The target is RsfS, a ribosomal silencing factor from Succinivibrionaceae. Its binding site combines β-strands, neighboring loops and a helical stretch near the end of the chain.

Target sequence: MTNQAIIENITSAIEDIKGRDISVIDVRETSDVADYYMICTGTSTRHTTAIAEKVSESLHRSGIRTYGIEGEKSGDWVLLDAGSVILHVMIPQARDDYQLEKLYTA

Starting minibinder sequence: GSKISKEEFEKMLKELEEELDKGVEAIEKAKKGDYSKMEEIFKKFKDLLEYIKENKNDPEYMKKLSLAFRIGIEVIMLMAKAYKKIIEENQ

Modelled complex:
Amino acid sequence: MTNQAIIENITSAIEDIKGRDISVIDVRETSDVADYYMICTGTSTRHTTAIAEKVSESLHRSGIRTYGIEGEKSGDWVLLDAGSVILHVMIPQARDDYQLEKLYTA
Amino acid sequence: GSKISKEEFEKMLKELEEELDKGVEAIEKAKKGDYSKMEEIFKKFKDLLEYIKENKNDPEYMKKLSLAFRIGIEVIMLMAKAYKKIIEENQ
Repeated sequence: MTNQAIIENITSAIEDIKGRDISVIDVRETSDVADYYMICTGTSTRHTTAIAEKVSESLHRSGIRTYGIEGEKSGDWVLLDAGSVILHVMIPQARDDYQLEKLYTA
Repeated sequence: GSKISKEEFEKMLKELEEELDKGVEAIEKAKKGDYSKMEEIFKKFKDLLEYIKENKNDPEYMKKLSLAFRIGIEVIMLMAKAYKKIIEENQ
């Protein structure tokens, strides 16, 4: 069971709950935290939180361990720790402000 | 390297968390050609970031760092690096 399997599970779960603009980034050269980042957009702070929870449930059902969700109180930028893969669920303003794809691939 | 005290570590973490909220402002200023805020943030946290890099394999130390804090540090460092390149290219 590999990073690809984790990424595919997360992708499907995001799509099921209508998360948008899914990006997958290899961050092994720019991050000490994970091998891959996944980034998607939720339409509201409640939607971002719901996406992270749905994905966590989907990973659990597939036997993939998770290590927590952070940022739920605000919901602007929610993090799900799937070990070698970190999911970033952001409202549009936060995603535009930080442009993580460009930062981690430059 | 030598360890910083627990009190110094906790103070630096609180200051970093406050500065992460200001990171968006620093980016907006840099887009307008004002890099002073980004440089200030980078200088302020350089020693903390170097200390974390030297001690990242210490299990007791790593337990104290939230995922959000670790990612926030990386984001600030990458932003500073990008804007240093812009400054050097405009010489």

All structures and effects reported here come from computational prediction rather than measurement.

The 91-residue binder initially meets the target through helices 1 and 4. Mutations always refer to the binder. Each mutant is built from and compared with the baseline, the best design so far, which stays in place unless a replacement is named.

## Mutant 1

Problem: Helix 1's E28 has no stable target contact, while helix 4's E74 hydrogen-bonds to target S31, Y37, Y104 and the D32 backbone. What do E28->R and E74->A do?

Solution: They are predicted to impair binding, and no reliable pose emerges. Alanine cannot make those side-chain hydrogen bonds, a plausible cause, though arginine may contribute.

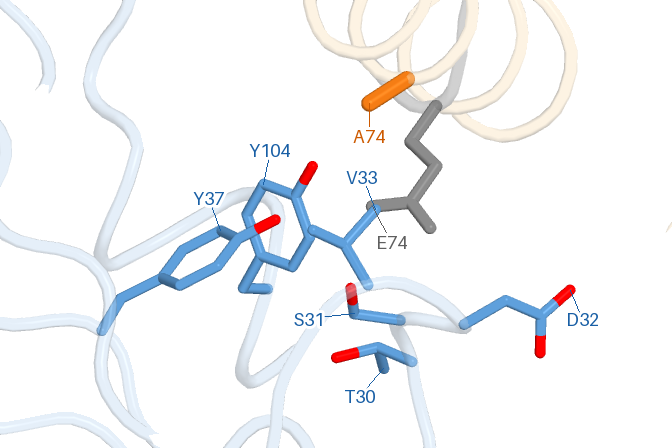
E74->A near target S31, D32, Y37 and Y104, with the old side chain gray, the new one orange and target residues blue. Throughout, dashed lines are the polar contacts of just the one model drawn; the description keeps to bonds found in a majority of the models.

## Mutant 2

Problem: Neither E15 nor E28, both in helix 1, consistently touches the target. How does E15->N with E28->K fare?

Solution: This mutant is expected to be a much stronger binder and becomes the baseline. Neither new residue makes steady contact, and binder V24 loses target Y98, so contacts do not explain the gain. Shedding negative charge may suit this acidic site.

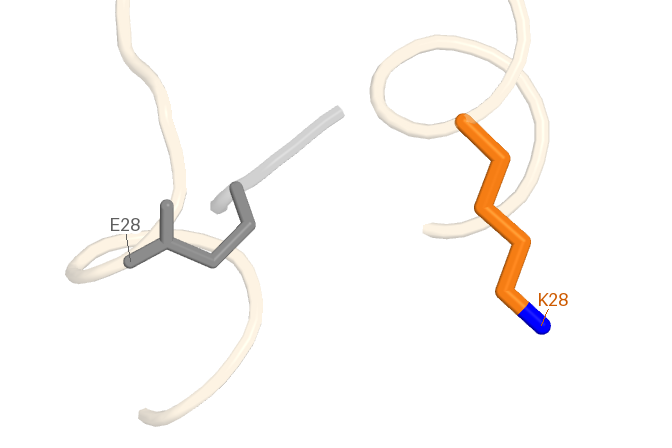
E28->K, with no target residue close enough to show.

## Mutant 3

Problem: E18 in helix 1 and D58 in a loop lack lasting target contacts. What follows from E18->I and D58->N?

Solution: The pair is expected to hurt. Neither replacement engages the target, and binder I71 gains packing against target Y37, leaving the decline unexplained.

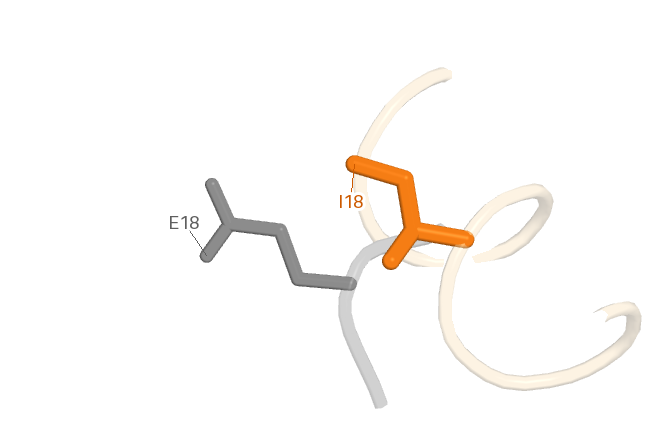
E18->I, with no target residue nearby.

## Mutant 4

Problem: The terminal G1 has no regular partner, and helix 4's R70 rests against target V33. What about G1->N with R70->F?

Solution: The combination is computed to be strongly unfavorable, with no dependable pose. A rigid, uncharged ring may suit the spot beside V33 and acidic D32 less than flexible arginine does, but the two mutations are not separated.

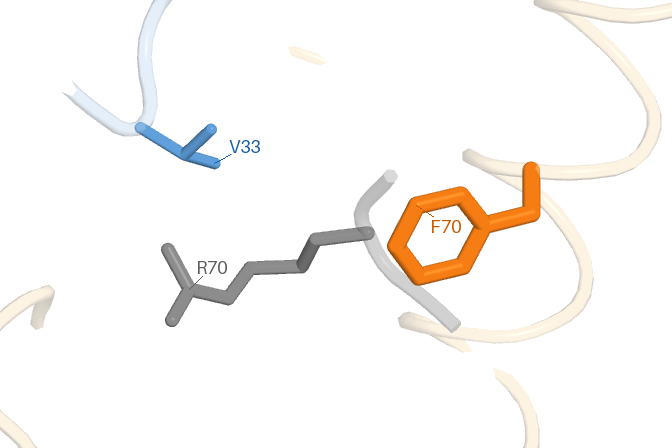
R70->F beside target V33.

## Mutant 5

Problem: Helix 1's E18 and helix 4's I73 have no steady target partners. What happens with E18->I and I73->V?

Solution: They are predicted to be harmless but offer no advantage, and are not kept. Neither gains a contact, while binder E74 picks up packing on target Y104 and R70 loses target V33. Since mutant 3 shares E18->I, D58->N looks the likelier cause there.

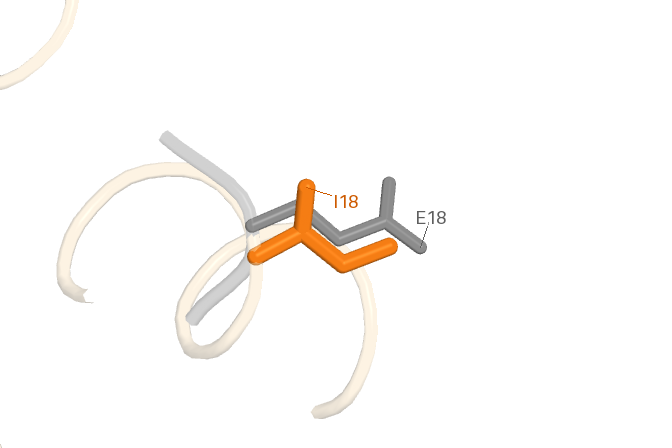
E18->I, with no target residue within drawing range.

## Mutant 6

Problem: Loop residues S2 and S66 graze the target, S2 at Y67 and D81, and S66 at E70. In helix 4, E74 makes its hydrogen bonds and L78 lies against target L103 and Y104. How do S2->Y, S66->T, E74->L and L78->F perform?

Solution: Together they are predicted to be very harmful, and the placement becomes uncertain. Leucine cannot satisfy E74's polar partners and phenylalanine may crowd its neighbors, though any of the four could matter.

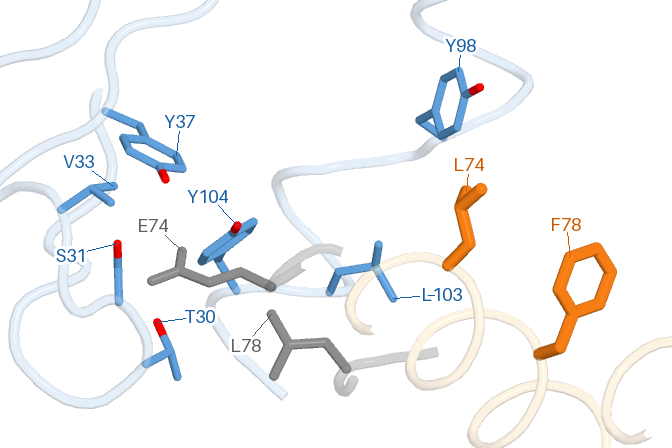
E74->L and L78->F near target S31, Y37, L103 and Y104.

## Mutant 7

Problem: S66 brushes target E70, and E74 bonds to target S31, D32, Y37 and Y104. What comes of S66->R with E74->T?

Solution: A much weaker binder is expected, without a trustworthy pose. Threonine is polar but probably too short to span glutamate's partners. Arginine's share is unknown.

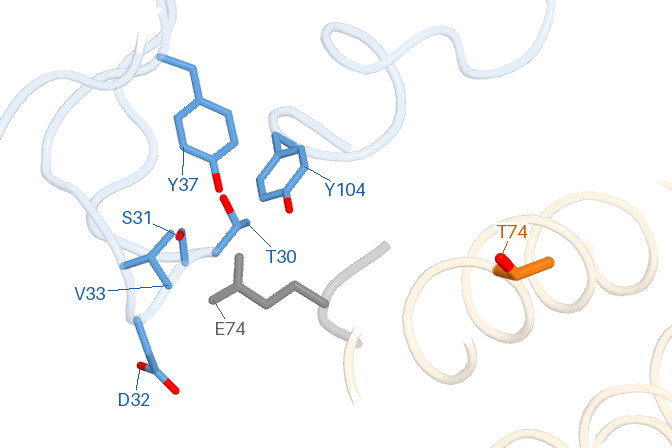
E74->T near target S31, D32, Y37 and Y104.

## Mutant 8

Problem: Helix 1's M12 skims target D32, and helix 4's A68 makes a backbone hydrogen bond to target E70. What is the effect of M12->L and A68->H?

Solution: They are computed to be unfavorable. L12 has no steady contact, while H68 keeps the bond, presses against target E70 and L79, and bonds to the W77 backbone. New contacts also appear elsewhere, including a salt bridge from binder K53 to target D32, so the contacts do not account for the decline.

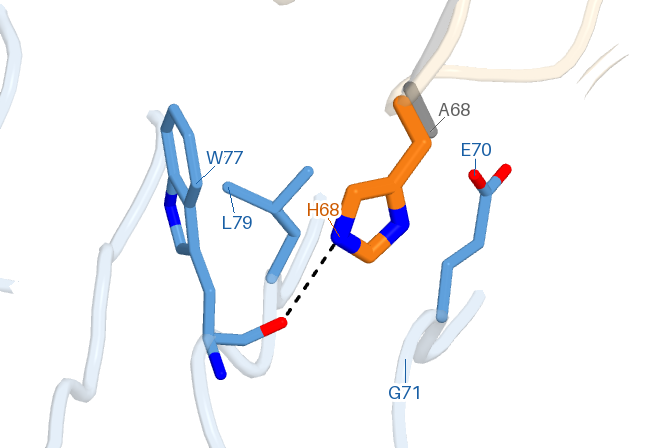
A68->H near target E70, W77 and L79.

## Mutant 9

Problem: S2 lightly meets target Y67 and D81, A68 bonds to target E70, E74 holds its polar partners, and L78 leans on target L103 and Y104. What do S2->N, A68->D, E74->P and L78->A bring?

Solution: The set is predicted to impair binding, and the pose changes. N2 has no steady contact, D68 touches target E70 without the bond, P74 sits against target V33, and A78 scarcely reaches target Y104. Lost hydrogen bonds, reduced packing and proline's strain on the helix could all contribute.

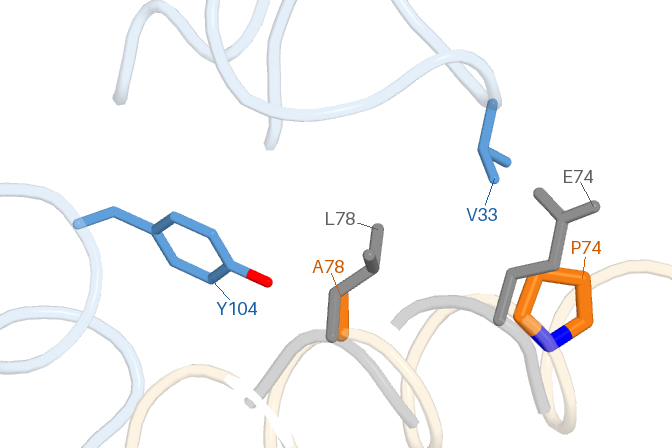
E74->P and L78->A near target V33 and Y104.

## Mutant 10

Problem: K31 in helix 1, M38 and F42 in helix 2, and E88 in helix 4 all lack steady target contacts. How do K31->E, M38->E, F42->K and E88->K fare?

Solution: They are predicted to be helpful and enter the baseline. None binds the target steadily, but binder L20 now nestles against target Y98, and V24 against D97 and Y98. The benefit may come indirectly from how helix 1 sits.

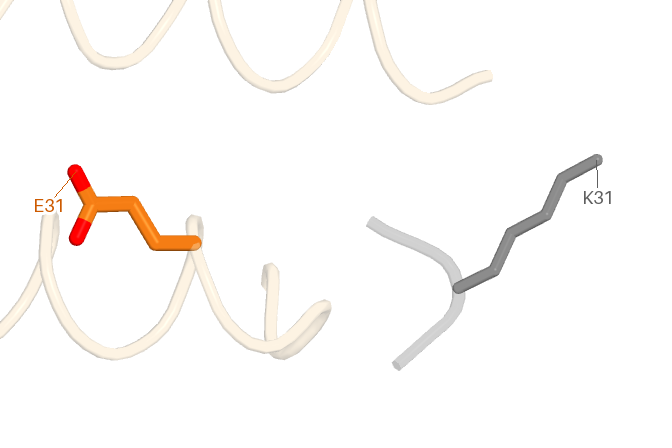
K31->E, with no target residue near enough to draw.

## Mutant 11

Problem: In this baseline, K28 forms a salt bridge with target D97, and S66 just reaches target E70. What about K28->R with S66->Q?

Solution: The pair is expected to hurt greatly, leaving no credible pose. Arginine preserves the charge, so suspicion leans toward the longer side chain at 66, just before helix 4, without proof.

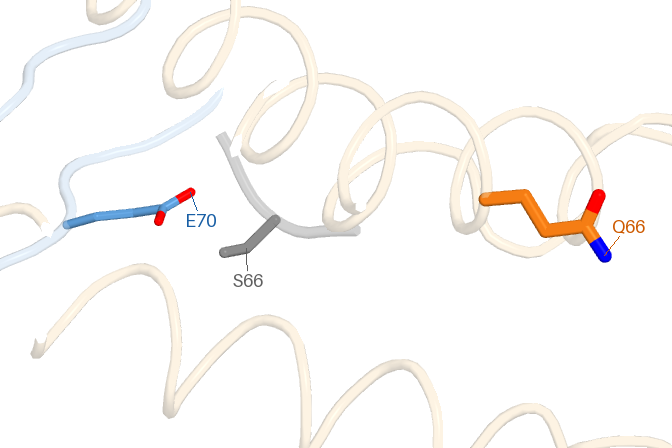
S66->Q beside target E70.

## Mutant 12

Problem: K6 in helix 1 and F69 in helix 4 make no lasting target contact. What results from K6->E and F69->D?

Solution: They are predicted to improve binding and give the new baseline. Neither acquires a target partner, so the interface offers no explanation. Both make the binder more negative, which argues against a simple preference for positive overall charge.

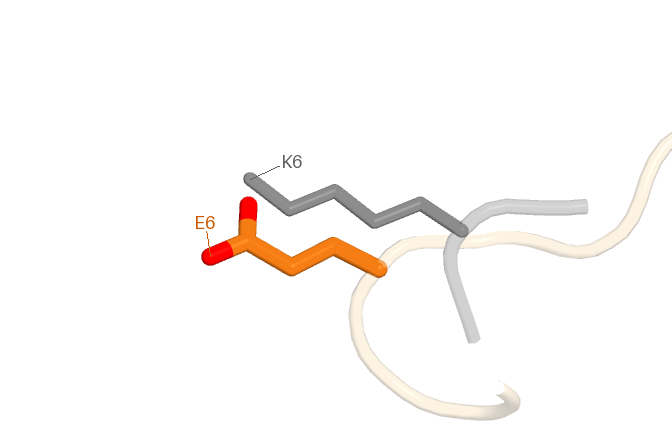
K6->E, with no target residue close by.

## Mutant 13

Problem: V24 lies against target D97 and Y98, K28 pairs with D97, E74 makes its hydrogen bonds, and its neighbor V75 touches target Y104. How do V24->L, K28->F, E74->Y and V75->I perform?

Solution: This mutant is expected to be a far weaker binder, and its pose is unreliable. Removing two charged groups that have partners while adding bulk probably disrupts both contacting helices.

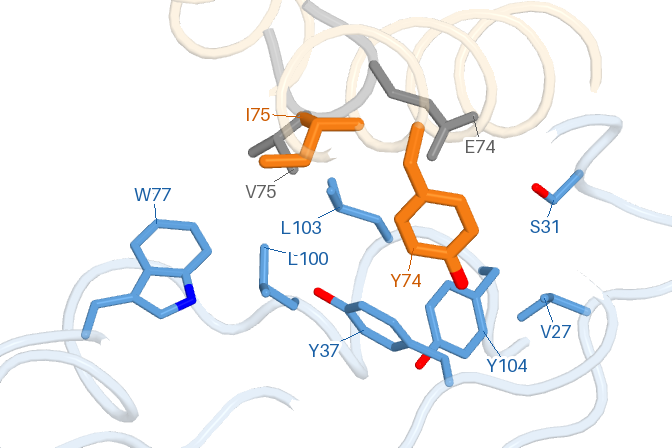
E74->Y and V75->I near target S31, Y37, L103 and Y104.

## Mutant 14

Problem: A68 bonds through its backbone to target E70, and V75 rests on target Y104. What happens with A68->Y and V75->F?

Solution: The pair is computed to be highly unfavorable. Y68 keeps the bond and reaches target W77 and L79, while F75 trades Y104 for Y98, L100 and L103. Binder L20 and E31 gain contacts, but K28 loses its bridge to target D97. The rings may nudge the binder out of its preferred seat.

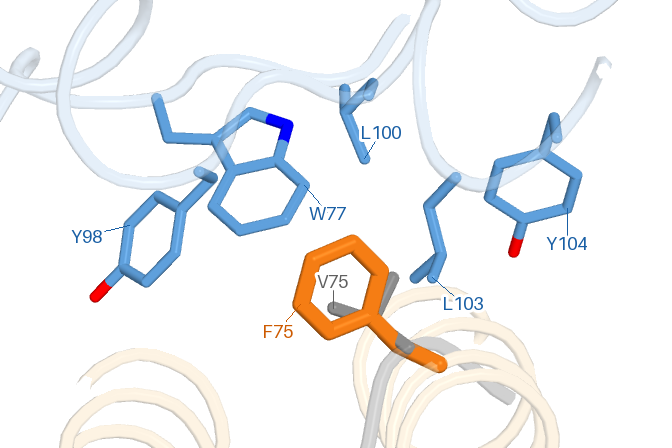
V75->F near target Y98, L100, L103 and Y104.

## Mutant 15

Problem: K28 pairs with target D97, and helix 4's I71 fits among target V33, Y37, L79 and H88. What do K28->R and I71->E do?

Solution: They are predicted to impair binding severely. R28 retains the salt bridge. E71 hydrogen-bonds to Y37 and still touches L79, but loses V33 and H88. Placing a charge in this largely nonpolar pocket is the likelier cost.

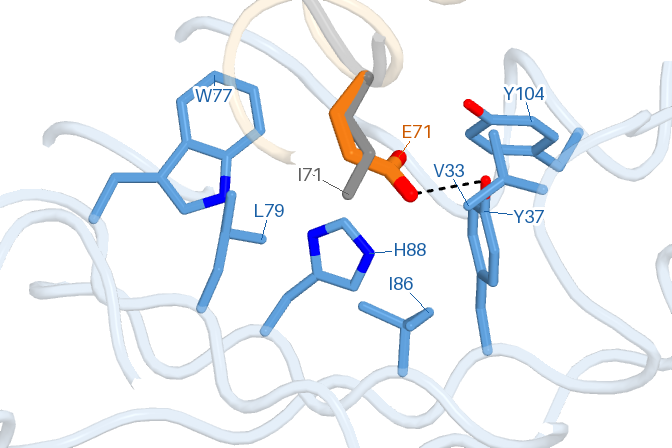
I71->E among target V33, Y37, L79 and H88.

## Mutant 16

Problem: E31 grazes target K102, and I71 occupies the pocket at target V33, Y37, L79 and H88. What follows from E31->V and I71->V?

Solution: The combination is expected to hurt substantially. V31 has no steady contact, V71 only skims the pocket, and binder L20 and V24 lose target Y98 and D97, respectively. Valine probably underfills the pocket, though position 31 may also affect helix 1.

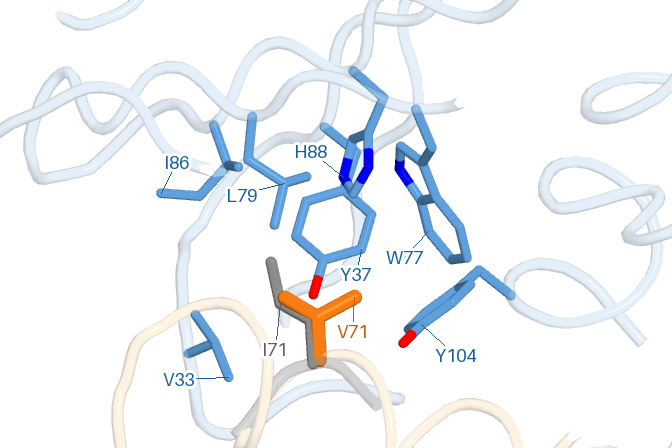
I71->V among target V33, Y37, L79 and H88.

## What the target wants

The best design is mutant 12, which carries K6->E, E15->N, E28->K, K31->E, M38->E, F42->K, F69->D and E88->K. It has a confidently modelled interface and is expected to be a much stronger binder than the start.

Final sequence: GSKISEEEFEKMLKNLEEELDKGVEAIKKAEKGDYSKEEEIKKKFKDLLEYIKENKNDPEYMKKLSLADRIGIEVIMLMAKAYKKIIKENQ

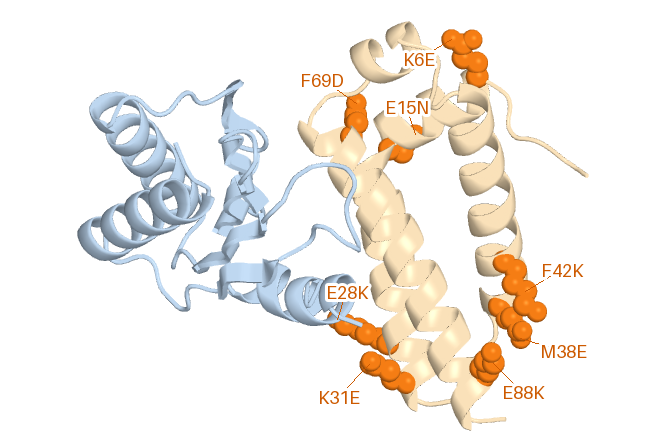
The final complex, with the target pale blue, the binder pale orange and side chains that differ from the start as orange spheres.

The predictions favor keeping helix 4's contacts intact. L67 lies against target L79, D81 and I86, and both it and the small A68 make backbone hydrogen bonds to target E70. Position 71 suits a nonpolar side chain of isoleucine's size, and 74 a glutamate that reaches target S31, D32, Y37 and Y104. Aliphatic V75, L78 and M79 cover target L103 and Y104.

On helix 1, the models favor nonpolar L20 and V24 against target Y98, and lysine at 28 opposite target D97. The gains all come from positions that lacked steady contacts, so such sites merit exploring.

The predictions disfavor replacing E74 or S66, shrinking or charging I71, and putting rings at 68, 70, 75 or 78, even where rings add contacts. Each of these mutations comes with others, so its individual effect remains an inference.